# Fitting a helical minibinder to an HMA domain

The surface this binder covers runs from the first strand of an HMA domain-containing protein from Chloroflexota, across one helix, to an extended C-terminal tail. It is largely hydrophobic, with charged side chains along its edges.

Target sequence: MEFRALRIPTLTEEVGVKLEGVLHSLPGVDDFSITLETQELRVHFDENQVAFRILIHELAKAGCSLKDIDAALLL

Starting binder, 91 residues: SEKLRRIIKYVVDFIELGADIIDEIIEKMPDKRRAYREVDAKISRIFDEIARFLSIFSEELAEIIAEAIENYLRMLIDKRDRLLEEVRREQ

Here is the predicted structure of the unmutated complex.
Amino acid sequence: MEFRALRIPTLTEEVGVKLEGVLHSLPGVDDFSITLETQELRVHFDENQVAFRILIHELAKAGCSLKDIDAALLL
Amino acid sequence: SEKLRRIIKYVVDFIELGADIIDEIIEKMPDKRRAYREVDAKISRIFDEIARFLSIFSEELAEIIAEAIENYLRMLIDKRDRLLEEVRREQ
């Protein structure tokens, strides 16, 4: 089980709804939260069911450009 | 160790995402000189973020992590260099 936090500078309520749809549909996503005020997506997932890179590309298909996702190396 | 492997995977995931973003810039941007500048800037930001992250570890641990991710970082440089070759052939 892995945890990642992403910042999506283009995150709006509309984009968030699309991302939630994808996250609900992906096997291996255990839990997630979207915070519009900070433009953050936090996700817990089983890397044996979905690789992080695959998860990101599925989000990019749905509601945001890949280049607009800003992953950070957080503590 | 398990913790070290998870740290390395965290950094590798970050680099691989950066590589995919770079690929999108190269594919989607018609002005290849501008694409080169953006790719080069993105690589610099990736290196800066990794350096900042590694600074929280001991020198010995930072070196182990840096060795483990070296080939992933070289992949980013290779993408930039191939783009530069395209720019030169078109100019």

All structures here are models, and each effect on binding comes from a calculation, with no experiment behind it.

Binder helix 1 supplies most of the starting interface. Its Tyr10, Phe14, Leu17 and Ile21 form a nonpolar stripe, while its Arg6, Asp13 and Asp20 pair with target Glu2, Arg4 and Arg53, respectively. Helix 2 lies against Leu73 and Leu75 in the target's tail. Every substitution is in the binder, and each candidate is built from and compared with the parent, meaning the best design so far.

## Helix 1 and the target's strand and tail

The first candidate, Arg6Asn with Tyr10Trp and Phe53Ile, is predicted to weaken binding. In the parent, Arg6 forms a salt bridge with target Glu2, Tyr10 lies against target Arg4, Leu73 and Leu74, and Phe53 meets target Leu73. The candidate has no reliable docked model, so lost charge pairing and altered packing are only possible causes.

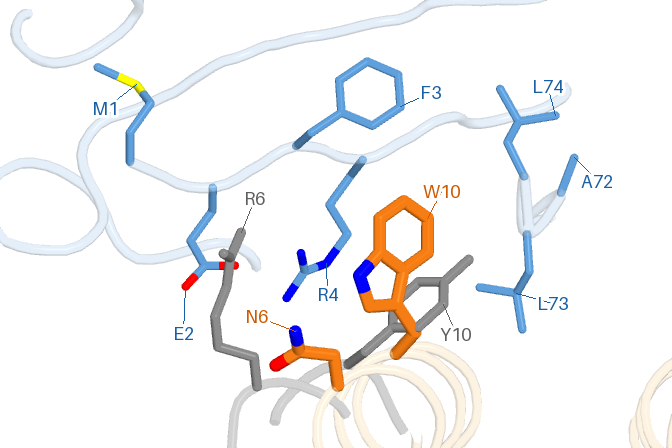
Tyr10Trp and Arg6Asn near target Glu2, Arg4 and Leu73, with old side chains in gray, new ones in orange and target residues in blue. Each close-up shows one of several predicted models, with close polar atoms joined by dashes; the description keeps to bonds found in a majority of the models.

With Asp13Arg, Phe14Trp and Glu16Tyr, predicted binding is greatly reduced, and the binder's placement becomes uncertain. Asp13 normally pairs with target Arg4, so arginine would replace attraction with repulsion. Tryptophan may also crowd target Ala71 to Leu73, where Phe14 rests, whereas Glu16 only grazes target Arg53.

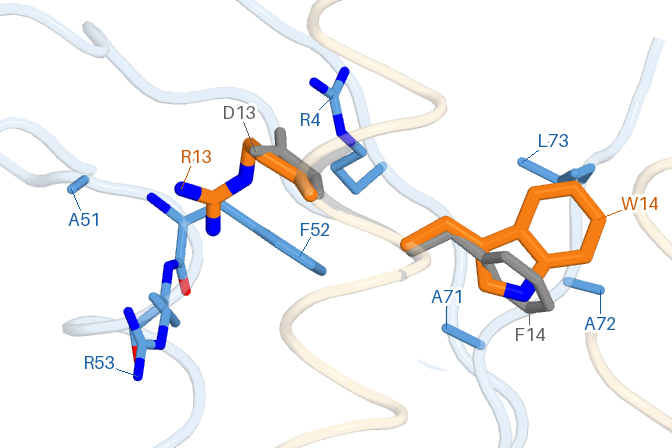
Phe14Trp and Asp13Arg, overlaid on the parent's pose, near target Arg4, Phe52 and Leu73.

Tyr10Trp with Leu17Glu is expected to be a much weaker binder. The parent's Leu17 sits against target Phe52, Ile56 and Ala71, none of which can compensate a buried carboxylate. That is a plausible cost, but there is no dependable pose, and the tryptophan may contribute too.

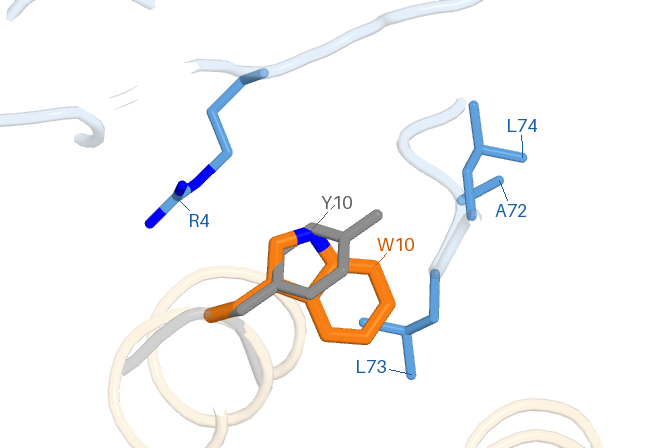
Tyr10Trp, overlaid on the parent's pose, beside target Arg4, Ala72, Leu73 and Leu74.

Combining Phe14Trp with Glu49Pro is predicted to destabilize the complex. Glu49 packs against target Leu73 and hydrogen bonds to its backbone. Proline cannot make that side-chain bond and may distort helix 2, while the larger ring at 14 may fit poorly. No convincing arrangement emerges to separate these explanations.

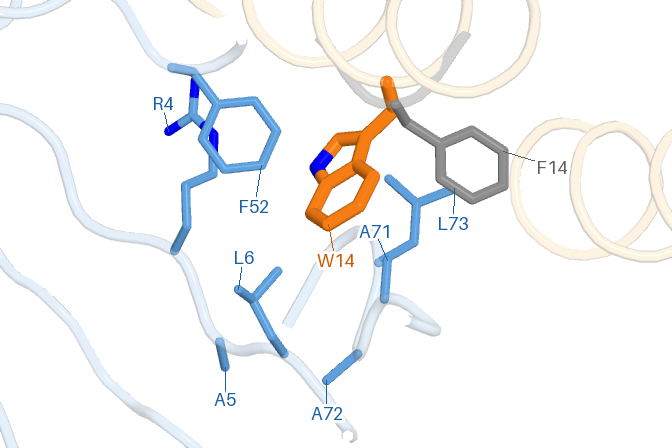
Phe14Trp among target Arg4, Phe52, Ala71 and Leu73.

## Around binder position 10

Together, Tyr10Gln, Ile50Val and Phe57Leu are predicted to strengthen binding greatly. Gln10 keeps tyrosine's contact with target Arg4 and Leu73 and its hydrogen bond to the Leu74 backbone, though it loses the bond to Ala72. Val50, like isoleucine, only brushes target Leu73. Leu57 reaches target Leu75, whereas Phe57 had no stable partner.

Elsewhere, binder Phe53 gains target Leu74, and binder Glu24 loses a hydrogen bond to the backbone of target Lys67. A closer fit along the tail could explain the gain, but no single substitution can be credited. All three carry forward in the new parent.

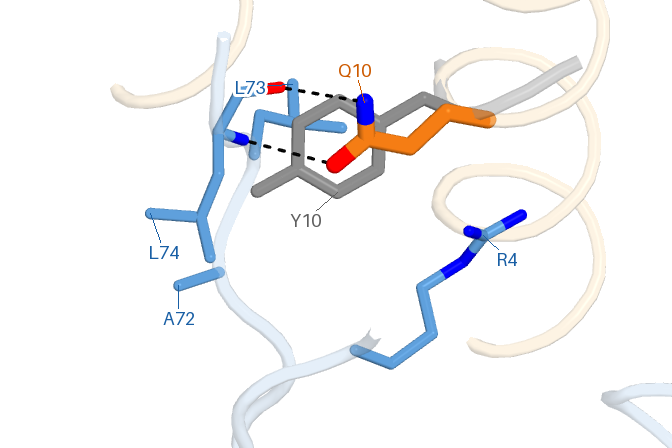
Tyr10Gln beside target Arg4, Ala72, Leu73 and Leu74.

Lys9Gln plus Ile65Val is expected to help, and this candidate becomes the parent. Either residue at 9 only skims target Arg4, and position 65, in helix 3, stays out of contact. Removing a positive charge near that arginine may ease repulsion. The contacts themselves do not explain the result, since the only change is that binder Leu17 leaves target Ile56.

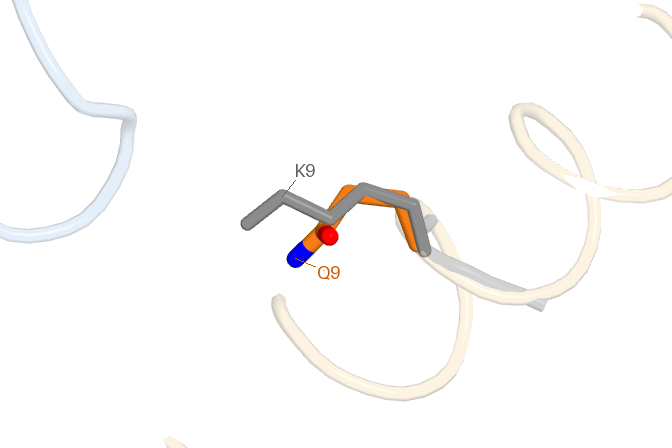
Lys9Gln, with no target residue close enough to be drawn.

Predicted binding falls sharply with Gln10Ile and Arg52His, and no trustworthy pose remains. In the parent, Gln10 and Arg52 hydrogen bond to the backbone of target Leu74 and Leu73, respectively. Isoleucine has no polar side-chain group and histidine has less reach than arginine, so both links to the tail may be lost.

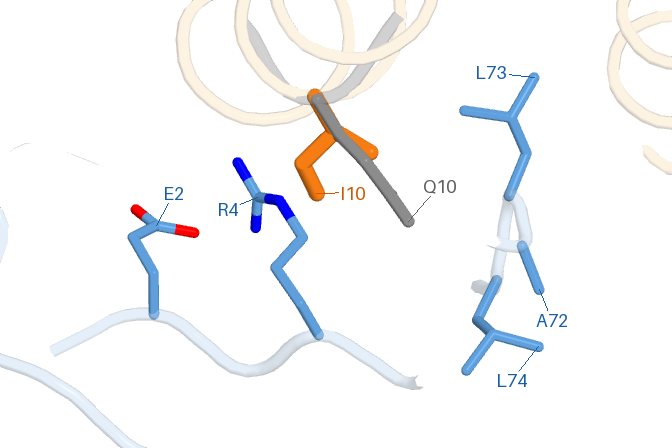
Gln10Ile, overlaid on the parent's pose, near target Arg4, Leu73 and Leu74.

Gln10Tyr with Glu49Phe is also expected to hurt badly, leaving the docking unresolved. Tyrosine made good contacts at 10 in the starting design, so it is not inherently incompatible. Phenylalanine, however, cannot reproduce the hydrogen bond from Glu49 to the backbone of target Leu73. Either change, or two rings crowding the tail, could be responsible.

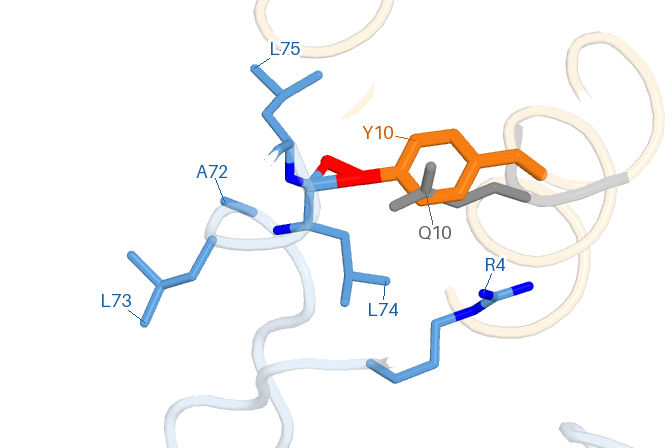
Gln10Tyr beside target Arg4 and Ala72 to Leu75.

## Helix 1 near the target's helix and loop

The pair Phe14Met and Asp20Pro is predicted to weaken binding severely. Asp20 forms a salt bridge with target Arg53 and a hydrogen bond with His57. Proline would remove both and probably bend helix 1. Methionine could preserve the nonpolar contact of Phe14 with target Ala71 and Leu73, but the model is too uncertain to tell.

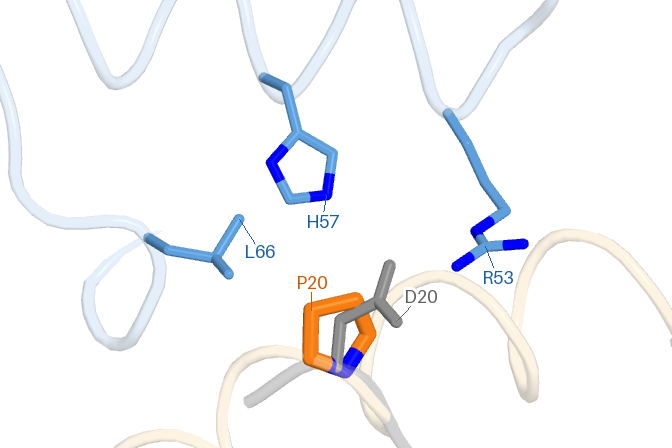
Asp20Pro, overlaid on the parent's pose, near target Arg53, His57 and Leu66.

Ile21Met and Glu24His give what is expected to be a far weaker binder, with no well-defined placement. Ile21 nestles against target Leu66 and Lys67, which Glu24 only lightly meets. A flexible methionine may fit there less well than branched isoleucine, and histidine gives up a negative charge near the lysine.

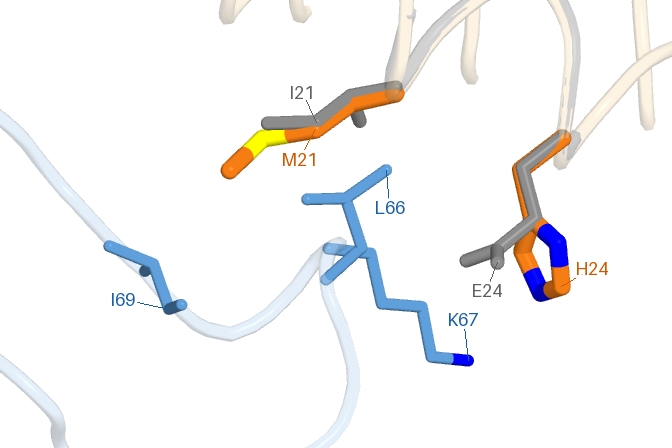
Ile21Met and Glu24His, overlaid on the parent's pose, beside target Leu66, Lys67 and Ile69.

## Both helices along the tail

Arg6Lys, Glu49Lys and Ile56Glu are predicted to stabilize the complex. Lys49 trades the contacts of glutamate with target Leu73 for a salt bridge to Asp70 and a hydrogen bond to the Ala71 backbone. Lys6 keeps the bond to the backbone of target Met1 and still touches Glu2, though without a salt bridge. Glu56 largely withdraws from target Leu75.

Binder Gln10 also gains packing with target Leu74, while binder Val11 and Arg52 lose target Leu73 and binder Leu17 loses target Phe52. The charge reversal beside Asp70 is an appealing explanation for the net gain, but it is not tested alone. All three substitutions pass into the new parent.

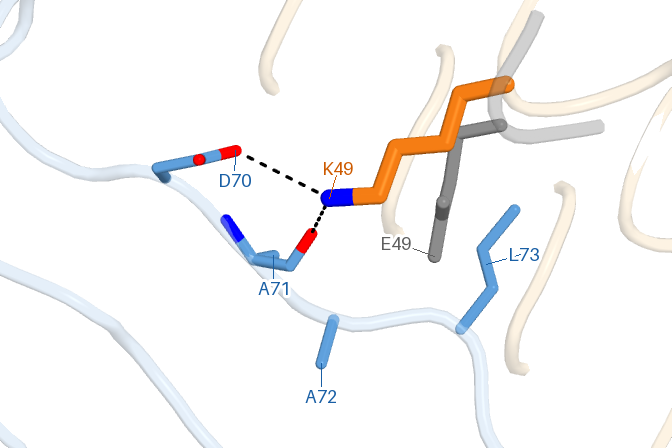
Glu49Lys beside target Asp70, Ala71, Ala72 and Leu73.

Predicted binding is essentially unchanged by Phe14Leu, Ile22Val and Leu61Val, so the parent stays. Leucine covers target Ala71 and Leu73 as phenylalanine does, suggesting that an aromatic ring is dispensable. Positions 22 and 61 make no lasting target contact. Added packing against the tail by binder Val11, Lys49 and Glu56 brings no net benefit.

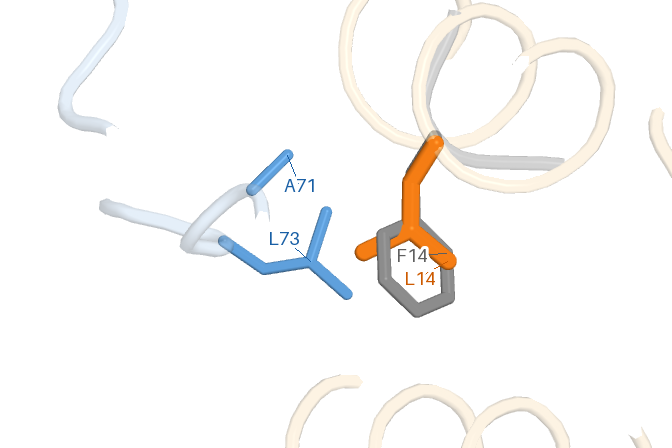
Phe14Leu against target Ala71 and Leu73.

## The edges of the interface and beyond

A candidate carrying Lys3Phe, Ile21Gly and Arg74Ala is predicted to destabilize the complex greatly, and it cannot be placed reliably. Of the replaced residues, only Ile21 steadily touches the target. Glycine would strip away its packing with target Leu66 and Lys67 and could loosen the helix.

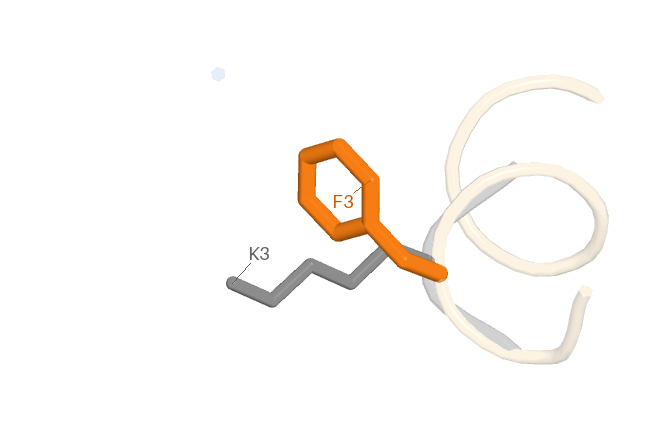
Lys3Phe, overlaid on the parent's pose, with no target residue close enough to be drawn.

Ile21Gly with Met29Pro and Arg82Asp likewise leaves predicted binding much reduced and the pose in doubt. Binder Met29, in a loop, and Arg82, in helix 3, lack stable target partners. The recurrence of Gly21 points toward that position, although the other substitutions could disturb the binder's fold.

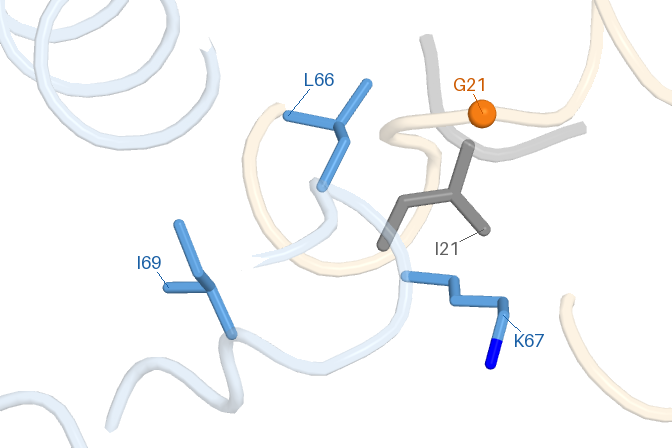
Ile21Gly, overlaid on the parent's pose, near target Leu66, Lys67 and Ile69.

Arg5Asn with Gln9Trp is expected to hurt considerably. Asn5 loses the salt bridge that Arg5 makes with target Glu2, and Trp9 finds no partner. Binder Lys6 also lets go of target Met1, and binder Gln10 loses packing with target Arg4 and Leu74. A new salt bridge from binder Glu16 to target Arg53 and renewed Leu17 contact with target Phe52 apparently cannot offset the loosening of this end.

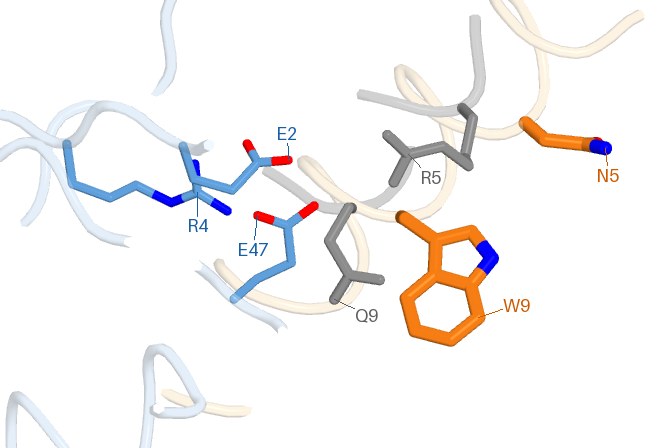
Arg5Asn and Gln9Trp near target Glu2, Arg4 and Glu47.

Phe14Leu with Glu56Lys makes no appreciable difference to predicted binding and is not kept. Leu14 again covers target Ala71 and Leu73, while Lys56 leans on target Leu75 and binder Val11 and Lys49 pick up target Leu73. Position 56 appears to accept either charge.

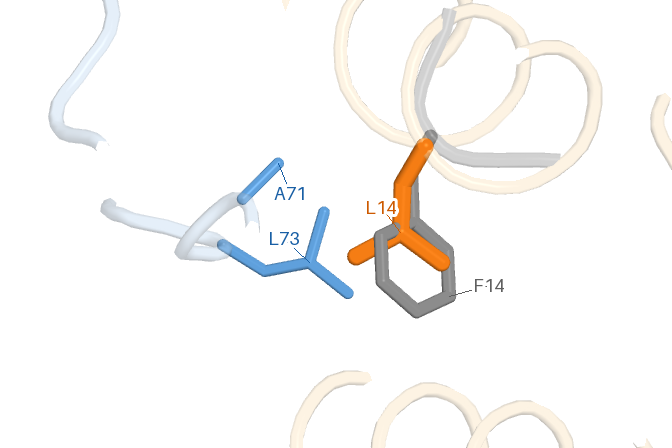
Phe14Leu beside target Ala71 and Leu73.

For Leu61Val with Arg74Ala, predicted binding stays about level, and the parent is retained. Both positions lie in helix 3, without steady target contact before or after. This makes Arg74Ala an unlikely cause of the earlier loss alongside Lys3Phe and Ile21Gly.

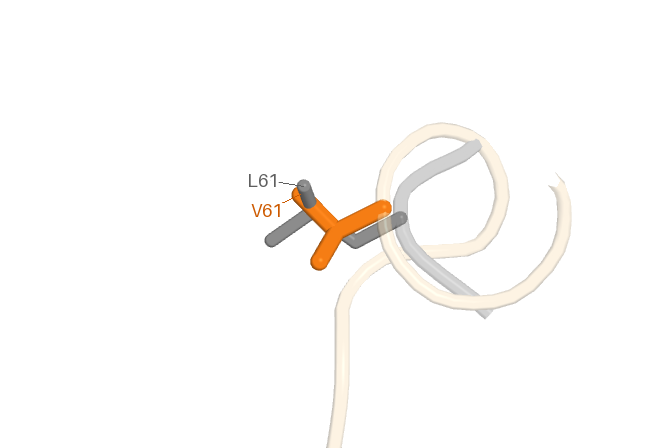
Leu61Val, with no target residue close enough to be drawn.

Leu17Ile, Ile21Asn and Glu24Trp are predicted to weaken binding substantially. Position 17 shifts from target Leu66 and Ile69 to Phe52 and Ile56. Asn21 keeps contact with target Leu66 and Lys67 and adds hydrogen bonds to their backbone, while Trp24 settles against that lysine. Farther away, binder Arg5, Lys6 and Phe53 lose contacts with target Glu2, Met1 and Leu74, respectively. Local gains may therefore come at the cost of the helices' overall seating.

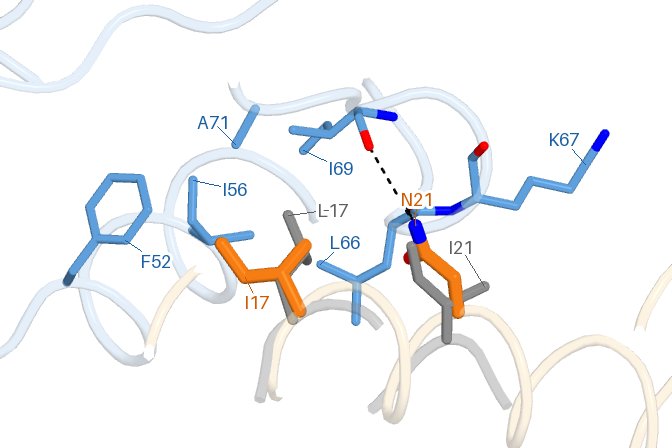
Ile21Asn and Leu17Ile among target Phe52, Ile56, Leu66, Lys67 and Ile69.

## What this target wants

The best design overall carries Arg6Lys, Lys9Gln, Tyr10Gln, Glu49Lys, Ile50Val, Ile56Glu, Phe57Leu and Ile65Val. Its interface is modelled with confidence, and it is expected to be a much stronger binder than the starting design.

Final sequence: SEKLRKIIQQVVDFIELGADIIDEIIEKMPDKRRAYREVDAKISRIFDKVARFLSELSEELAEIVAEAIENYLRMLIDKRDRLLEEVRREQ

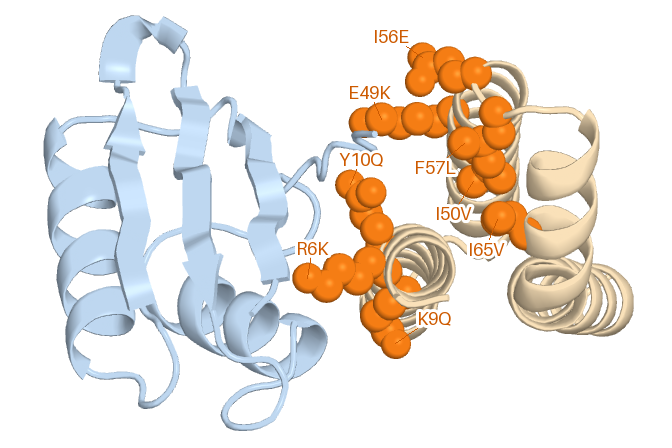
The final complex, with the target in pale blue, the binder in pale orange and side chains that differ from the start as orange spheres.

The predictions favor a nonpolar stripe on binder helix 1: phenylalanine or leucine at 14 against target Ala71 and Leu73, leucine at 17 against Leu66 and Ile69, and isoleucine at 21 against Leu66 and Lys67. Binder Phe53 and Leu57 add hydrophobic cover for the tail's leucines, and glutamine at 10 both packs there and bonds to the exposed backbone.

Around this core, they favor complementary charges: binder Arg5 for target Glu2, Asp13 for Arg4, Asp20 for Arg53 and Lys49 for Asp70. A neutral side chain at binder position 9 may also help.

Because the substitutions come in groups, the warnings are inferences. The predictions argue against tryptophan at binder positions 10 or 14, positive charge at 13, negative charge at 17, proline at 20 or 49, and replacing Ile21, especially with glycine.